# Antibody substitutions at the ElaA interface

The target is protein ElaA from Pseudomonadota.

Target sequence: MTDWICKPHTGLTVPELYALLRLRAQVFVVEQQCCYQDLDGQDLQGATRHLLGWRDGQLAAYCRILDPAIRDGEVAIGRVITAPSARGQGLGHALIQQAMAQARLHWPGTPIYLSAQAHLRHYYGQHGFVAVTGEYLEDDIPHIGMRLDESA

Starting antibody Fv, numbered sequentially along each chain: VH: EVQLVQSGAEVKKPGASVKVSCKASGYTFTDYWMHWVRQAPGQGLEWIGGIYISQDKPKYRQKFQGRVTMTADTSTSTVYMELSSLRSEDTAVYYCARTNSDPSSSLGLSVFDVWGQGTLVTVSS VL: DVQVTQSPSSLSASVGDRVTITCRSSQSAYIDNDPNPVSWYLHKPGKAPQLLIYETSDRASGVPDRFSGSGSGTDFTLTISSLQPEDFATYYCMQLHYSDYTFGQGTKVEIK

The predicted pose of the binder on its target:
């Protein structure tokens, strides 16, 4: 059972903030060997929210939902990760669904965007995201911009 | 009508460099990325690296880092691959291949949809 | 590093046979263990490789219906339902993982 918590950055406790940053460092810096600044200055800006998925007292899933005022009028979902021990159980799909629900709740009618690693295009496509840019290098990994298709 | 035309076969001695060209036609050059793939005799296909033309950024497989340079000339729609410090193991057919970066295309992204004819590079003493 | 392993390395078959080639990746996506898409290529000596399948299961333009692709977990399959004389070639799967394009080692399909 996963306990989902979505908080504005002003509502995070110090332990919660430490846990999410620790998980981000574990996955993006250590696992992916990405030597770029993960702490980009946006985590504590505006009405940005952090979505945390807890299992058995451990942070198992996380993403950041940027305030559209920061990202040119679109809700940007990013930093989408699951803990290595929690993979293969559909938790990543549940995380994306929760993030979309939170984005719609807090910014109704606002387009939802993410910059996806290109090799995950199909993964996000299962949730209705469609490519809206060509490929570009970000942090030395090919990315594509994707937007949630609300046409249905 | 979409074509990638490569330069001709090369014979080189160990320690030399080779520069292979790939001229693109029939599409908007900067809407696609160009990659190089080789096949040594009796071996499979091996990706060497690519150049993200609109960003003027190359990315190389770690094995080739320090020996390969990829560049693009947008005025001639030509990509170049230069491989230095050649060894006998570098004897191979070298292919250029583009990846689709246009989201309006019916093809998926990150696939090699059009290939050059190949350039044989022979390294022998 | 991602390893992409094809099986078998070679096979002999007759015209009309059903042929199945498998491709296995050593890694999965960091979000979940869902399979990354693969593409499949046909390569004949003296010719450039040719795209057959993209996005795991979609046929490229002009590719006959006898070619099909599928995937589950880290395992992917190319099937030729009824082998034709022009299908004797070497087949490669390819996967993008992070920034690297990795080919399988190839499967040579030879006439029996």
């Amino acid at each position: 059972m996963t306990d989902w918590i979505c908080k504005p950055h002003t509502g995070l406790t110090v332990p919660e903030l430490y846990a999410l940053l620790r998980l981000r460092a574990q996955v993006f810096v250590v696992e992916q060997q990405c030597c770029y600044q993960d702490l980009d200055g946006q985590d504590l800006q505006g009405a940005t929210r952090h979505l945390l998925g807890w299992r058995d007292g451990q942070l198992a899933a996380y993403c950041r939902i940027l305030d559209p005022a920061i990202r040119d009028g679109e809700v940007a979902i990013g930093r989408v990760i699951t803990a290595p021990s929690a993979r293969g159980q559909g938790l990543g799909h549940a995380l994306i669904q929760q993030a979309m629900a939170q984005a719609r709740l807090h910014w109704p009618g606002t387009p939802i965007y993410l910059s996806a690693q290109a090799h995950l295009r199909h993964y996000y496509g299962q949730h209705g995201f469609v490519a809206v840019t060509g490929e570009y290098l970000e942090d030395d990994i090919p990315h594509i911009g994707m937007r949630l298709d609300e046409s249905a | 009508e979409v074509q990638l035309v490569q330069s001709g076969a090369e014979v080189k001695k160990p320690g030399a460099s080779v520069k292979v060209s790939c001229k693109a036609s029939g599409y908007t050059f900067t809407d696609y990325w160009m990659h190089w793939v080789r096949q040594a005799p009796g071996q499979g296909l091996e990706w060497i690296g690519g150049i993200y033309i609109s960003q003027d950024k190359p990315k190389y497989r770690q094995k080739f880092q320090g020996r390969v340079t990829m560049t693009a000339d947008t005025s001639t729609s030509t990509v170049y691959m230069e491989l230095s410090s050649l060894r006998s193991e570098d004897t191979a057919v070298y292919y250029c291949a583009r990846t689709n970066s246009d989201p309006s295309s019916s093809l998926g992204l990150s696939v090699f949809d059009v290939w050059g004819q190949g350039t044989l590079v022979t390294v022998s003493s | 590093d991602v390893q992409v392993t094809q099986s078998p390395s070679s096979l002999s078959a007759s015209v009309g046979d059903r042929v199945t080639i498998t491709c296995r990746s050593s890694q999965s996506a960091y979000i979940d263990n869902d399979p990354n898409p693969v593409s499949w290529y046909l390569h004949k000596p003296g010719k450039a490789p040719q795209l057959l399948i993209y996005e795991t299961s979609d046929r490229a333009s002009g590719v006959p219906d006898r070619f099909s692709g599928s995937g589950s977990g880290t395992d992917f399959t190319l099937t030729i339902s009824s082998l034709q004389p022009e299908d004797f070639a070497t087949y490669y799967c390819m996967q993008l993982h992070y920034s690297d394009y990795t080919f399988g080692q190839g499967t040579k399909v030879e006439i029996k």

All structures and binding effects described here are computed predictions, not measurements.

## Round 1: light A29N

Light A29N, in CDR-L1, is a large predicted gain. The alanine only grazes target Arg87 and Leu120, whereas asparagine rests against target Leu120. Elsewhere, heavy Leu109 loses its packing with target Glu135, as does light Asp34 with target His93. The longer side chain may fill the space better, though that hardly explains the size of the effect. This variant becomes the working design.

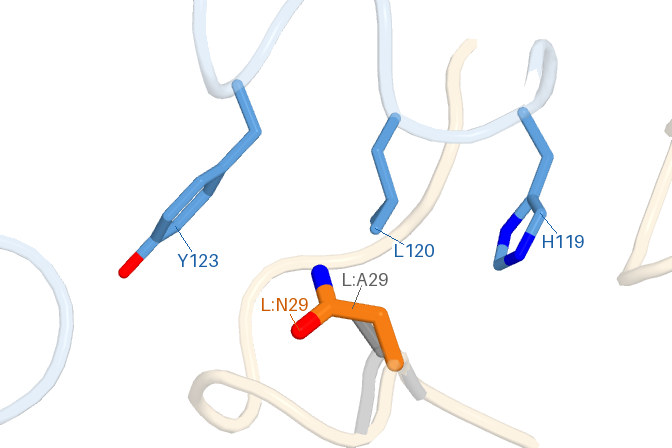
Light A29N near target His119, Leu120 and Tyr123, with the old side chain in gray, the new one in orange and target residues in blue. These views use one predicted model apiece and draw its polar contacts as dashes; the text follows the consensus of the predictions, so the two can differ.

## Round 2: heavy P103T

In CDR-H3, heavy P103T is expected to hurt considerably. Proline lies along target Ala131, Val132 and Thr133, and of these threonine reaches only Thr133. The pose shifts, and light Leu96 parts from target Ala118. The proline ring may hold the loop in a shape that suits this stretch, and it stays in the working design.

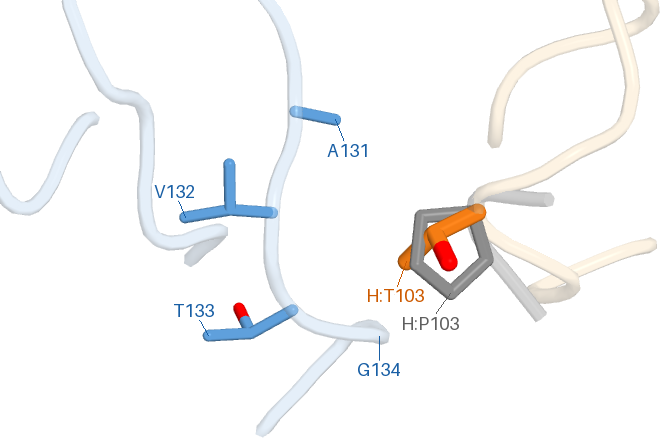
Heavy P103T beside target Ala131, Val132, Thr133 and Gly134.

## Round 3: light D32S

Light D32S underperforms the working design in silico by a wide margin. This CDR-L1 aspartate hydrogen-bonds to target Tyr123 and to the backbone of target Gly88 and Gly90. Serine still touches Tyr123 but makes none of those bonds, and neighboring light Ile31 loses its backbone hydrogen bond to target Thr82. A short hydroxyl seems a poor stand-in for the carboxylate.

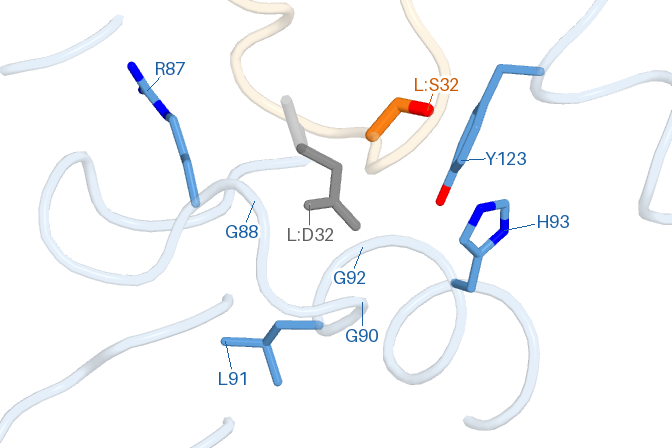
Light D32S with target Gly88, Gly90, Gly92 and Tyr123.

## Round 4: heavy P103N

Heavy P103N is predicted to be highly damaging. Asparagine keeps proline's contacts with target Ala131, Val132 and Thr133, even adding a hydrogen bond to the Val132 backbone. However, light Glu55 loses its salt bridge to target Arg121, and light Leu96 again leaves target Ala118. Both replacements disturb the other chain's contacts, suggesting that proline's rigidity helps position the wider interface.

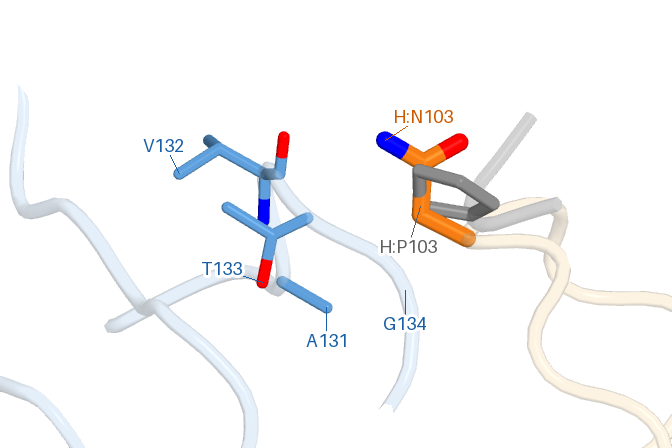
Heavy P103N alongside target Ala131 through Gly134.

## Round 5: light D32T

With light D32T, the result is a predicted loss. Like serine, threonine sits against target Tyr123 without the aspartate's hydrogen bonds to that residue or the glycine-rich target loop. Nearby, light Asn29 loses contact with target Leu120, and light Asn33 with target Arg87. Polarity alone appears insufficient here.

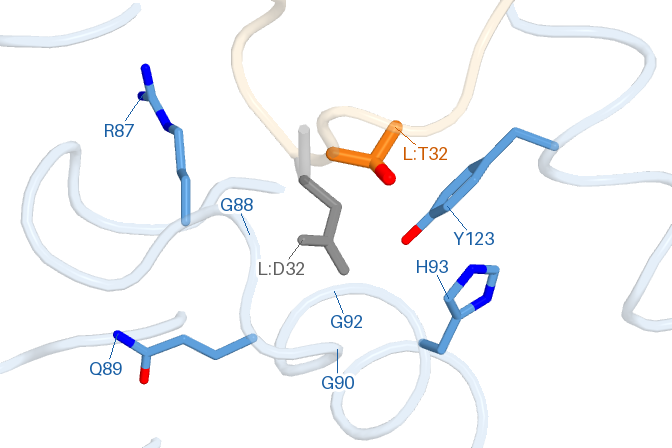
Light D32T near target Arg87, Gly88, Gly90 and Tyr123.

## Round 6: heavy S110R

Heavy S110R, in CDR-H3, brings a large predicted loss. Serine hydrogen-bonds to target Glu135, but arginine finds no lasting partner on the target despite its complementary charge. A new salt bridge between heavy Lys57 and target Asp140 does not compensate. The site probably has room for a small donor but not for a long side chain.

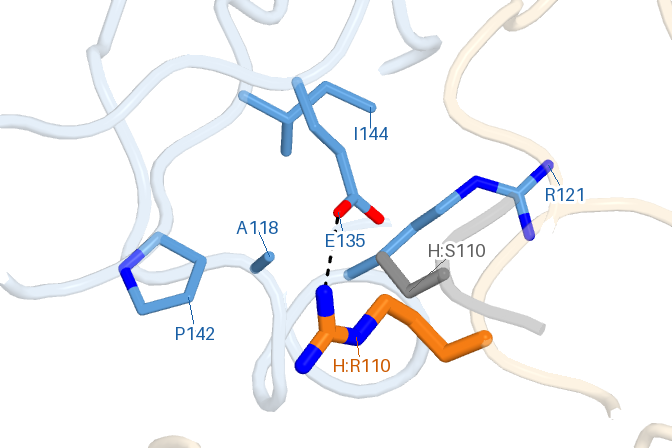
Heavy S110R among target Arg121, Glu135, Pro142 and Ile144.

## Round 7: light D32L

Light D32L is expected to hurt badly. The variant has no reliably predicted binding arrangement, so its contacts cannot be compared. Leucine resembles aspartate in shape, but its side chain cannot hydrogen-bond to target Gly88, Gly90 or Tyr123, which is a plausible reason for the loss.

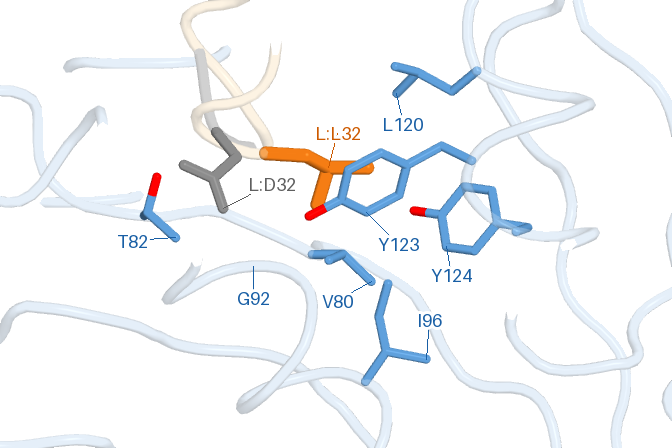
Light D32L with target Val80, Gly92, Leu120 and Tyr123.

## Round 8: light D32G

In silico, light D32G substantially underperforms. Where aspartate bonds to the target loop and Tyr123, glycine merely brushes target Thr82 and Tyr123. Light Asn29 also comes away from target Leu120. Removing the side chain takes away the polar anchor and may leave CDR-L1 too flexible.

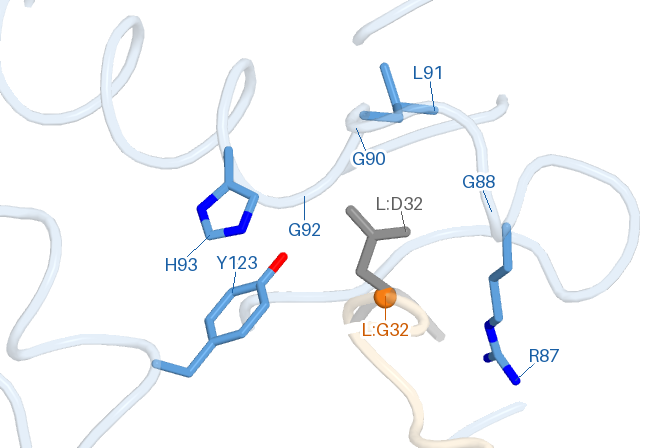
Light D32G beside target Gly88, Gly90, His93 and Tyr123.

## Round 9: heavy Q55M

The CDR-H2 substitution heavy Q55M is predicted to be damaging. Glutamine both leans on target Leu137 and hydrogen-bonds to its backbone. Methionine, similar in length, preserves only the packing. With no other contacts changing, the missing amide hydrogen bond is the likely cost, and glutamine is retained.

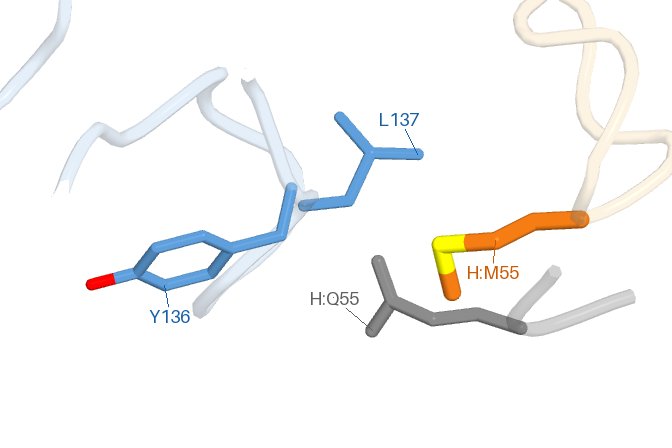
Heavy Q55M next to target Tyr136 and Leu137.

## Round 10: light Y98N

Light Y98N produces a steep predicted loss. The CDR-L3 tyrosine nestles against target Gln32, Gln117 and His119. With asparagine there, the antibody's placement becomes too uncertain to assign contacts. A small amide presumably cannot span the surface that the aromatic ring covers.

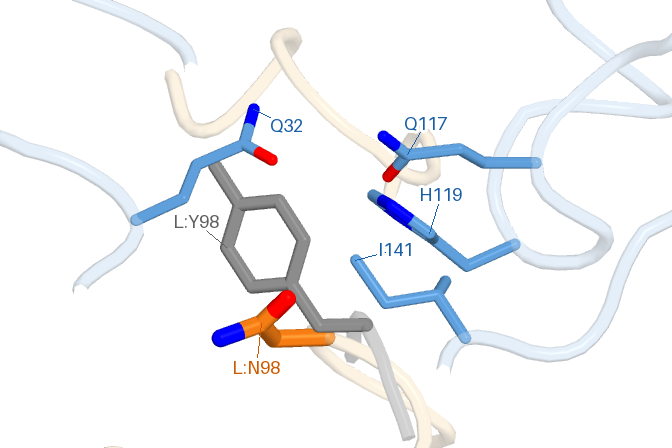
Light Y98N, laid onto the working design's pose, with target Gln32, Gln117, His119 and Ile141.

## Round 11: light E55R

Reversing a CDR-L2 charge with light E55R is expected to hurt. Glutamate forms a salt bridge with target Arg121, while arginine makes no consistent target contact. Some packing appears elsewhere, including light Asp34 against target His93, but placing like charges together probably outweighs it.

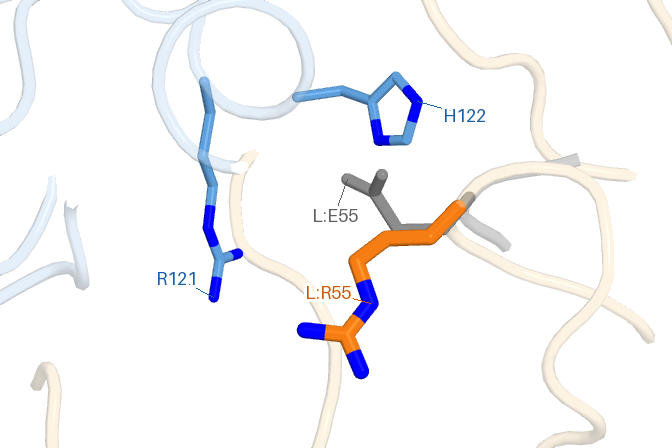
Light E55R near target Arg121 and His122.

## Round 12: light Y101N

Light Y101N, in CDR-L3, underperforms in silico. Tyrosine hydrogen-bonds to target Glu135, whereas asparagine has no sustained contact with the target. Asparagine can donate hydrogen bonds too, so the likely problem is reach. New packing by heavy Gln55 and Lys59 does not make up the difference.

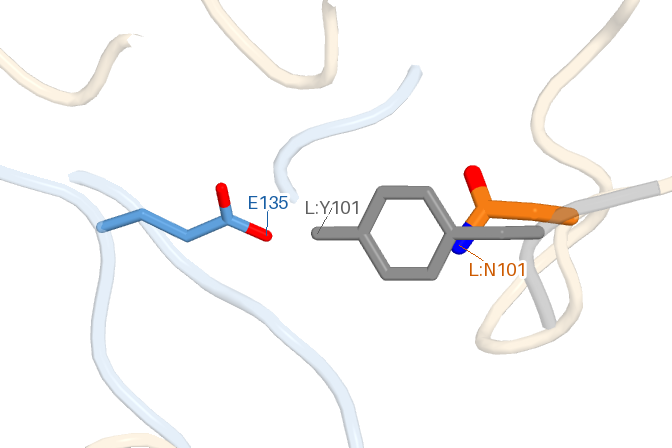
Light Y101N with target Glu135.

## Round 13: light S99H

Light S99H is a predicted loss. At this CDR-L3 position, serine and histidine both touch target Pro142, and the variant even gains a hydrogen bond from the heavy Ser110 backbone to target Glu135. The contacts do not explain the result. Serine stays.

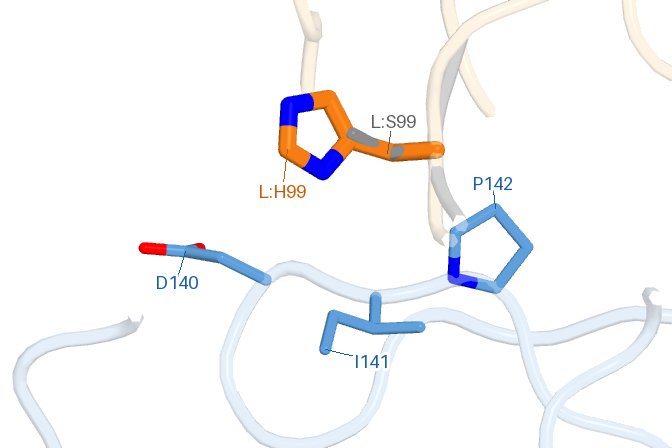
Light S99H beside target Asp140, Ile141 and Pro142.

## Round 14: light D32F

Light D32F is predicted to be damaging. Phenylalanine trades the aspartate's hydrogen bonds for packing against target Gly92, His93, Leu120, Tyr123 and Tyr124. New backbone hydrogen bonds form elsewhere, but light Ile31 loses its bond to target Thr82 and its contact with both target tyrosines. The ring seems to compete with its neighbor for the same hydrophobic patch.

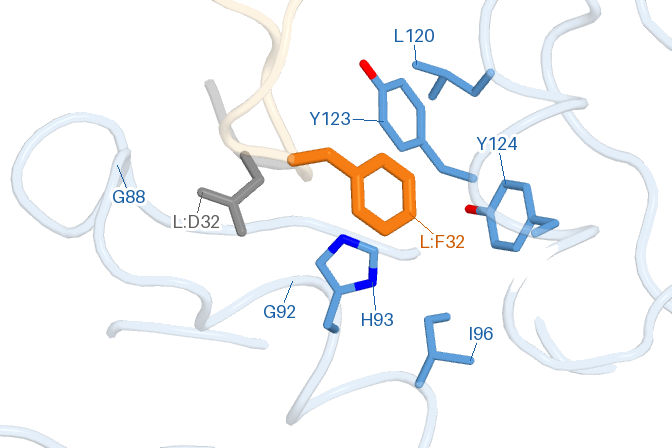
Light D32F among target Gly92, His93, Leu120, Tyr123 and Tyr124.

## Round 15: light D34G

Further along CDR-L1, light D34G is expected to hurt severely. The aspartate hydrogen-bonds to target His93 and rests against target Tyr123, and glycine maintains neither interaction. Other contacts are unchanged, pointing to a local loss, perhaps compounded by a looser loop. The working design still carries only light A29N.

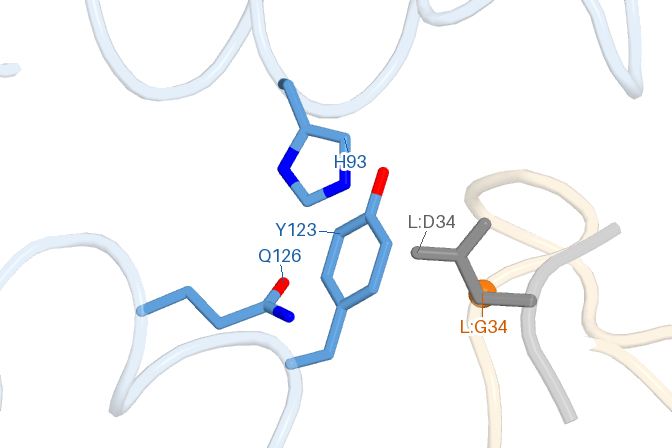
Light D34G near target His93, Tyr123 and Gln126.

## Round 16: heavy T99L

Heavy T99L outperforms the working design in silico. The CDR-H3 threonine scarcely reaches target Glu135, while leucine settles against it, and heavy Lys59 gains a salt bridge to target Asp140. Even a charged residue like glutamate offers methylene groups for packing, which may suit the longer, nonpolar leucine. The substitution is carried forward.

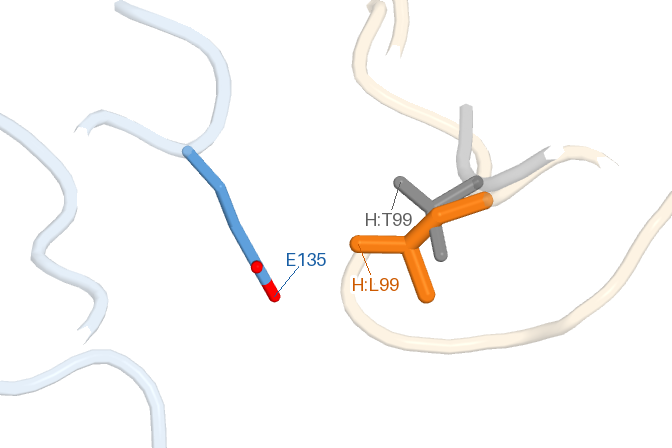
Heavy T99L next to target Glu135.

## Round 17: light Y101R

Added to that design, light Y101R is expected to help. The tyrosine's hydrogen bond to target Glu135 becomes a salt bridge, and light Tyr98 gains a hydrogen bond to target Gln32. Some CDR-L1 contacts drop out, including the light Tyr30 backbone bond to target Thr82. Arginine appears to supply the reach that asparagine lacks, along with a complementary charge, and it is kept.

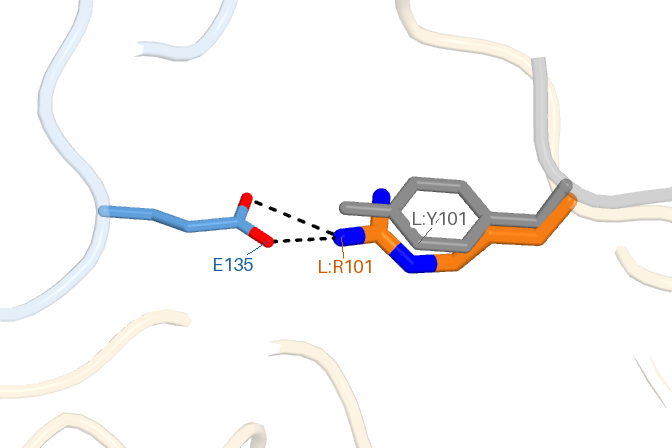
Light Y101R beside target Glu135.

## Light A29N, heavy T99L and light Y101R together

The best design of the series combines these three substitutions and far outperforms the starting antibody in silico, with a confidently modelled interface.

Final sequence: VH: EVQLVQSGAEVKKPGASVKVSCKASGYTFTDYWMHWVRQAPGQGLEWIGGIYISQDKPKYRQKFQGRVTMTADTSTSTVYMELSSLRSEDTAVYYCARLNSDPSSSLGLSVFDVWGQGTLVTVSS VL: DVQVTQSPSSLSASVGDRVTITCRSSQSNYIDNDPNPVSWYLHKPGKAPQLLIYETSDRASGVPDRFSGSGSGTDFTLTISSLQPEDFATYYCMQLHYSDRTFGQGTKVEIK

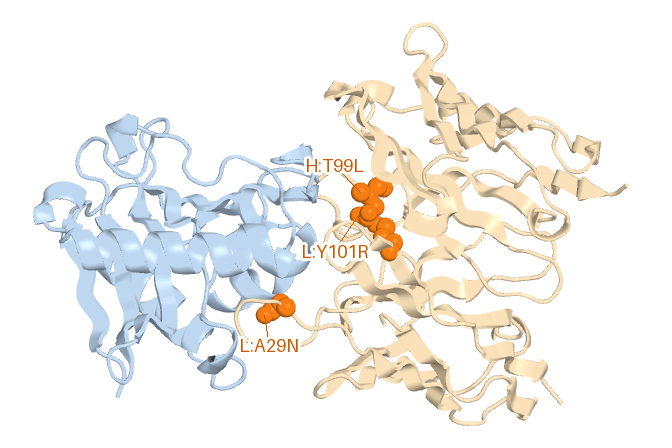
The whole final complex, with the target in pale blue, the antibody in pale orange and side chains that differ from the start as orange spheres.

## What ElaA wants from a binder

The predictions favor a CDR-L1 that combines polar anchors with close packing. Light Asp32 bonds to the backbone of the target's glycine-rich loop and the start of the following helix, as well as to target Tyr123. Serine, threonine, leucine, glycine and phenylalanine all underperform there. Light Asp34 engages target His93, and asparagine is strongly preferred to alanine at light 29, against target Leu120. Light Tyr30 and Ile31 cover the adjacent hydrophobic surface, although neither is tested by substitution.

Around target Glu135, the favored side chain depends on the position: a small hydrogen-bond donor at heavy Ser110, a nonpolar group at heavy Leu99 and a long cation at light Arg101. Elsewhere, the predictions favor the aromatic ring of light Tyr98 against target Gln32, Gln117 and His119, and the negative charge of light Glu55 opposite target Arg121. They also favor the amide of heavy Gln55 at the target Leu137 backbone, the rigid heavy Pro103 along target Ala131 to Thr133, and serine over histidine at light 99.

The changes to avoid, on this computed evidence, are trading hydrogen-bonding groups for hydrophobic ones, shortening side chains that reach the target, replacing the CDR-H3 proline and putting a positive charge opposite target Arg121. Even a complementary charge seems to need the right geometry: near target Glu135, arginine is predicted to be advantageous at light 101 and highly damaging at heavy 110.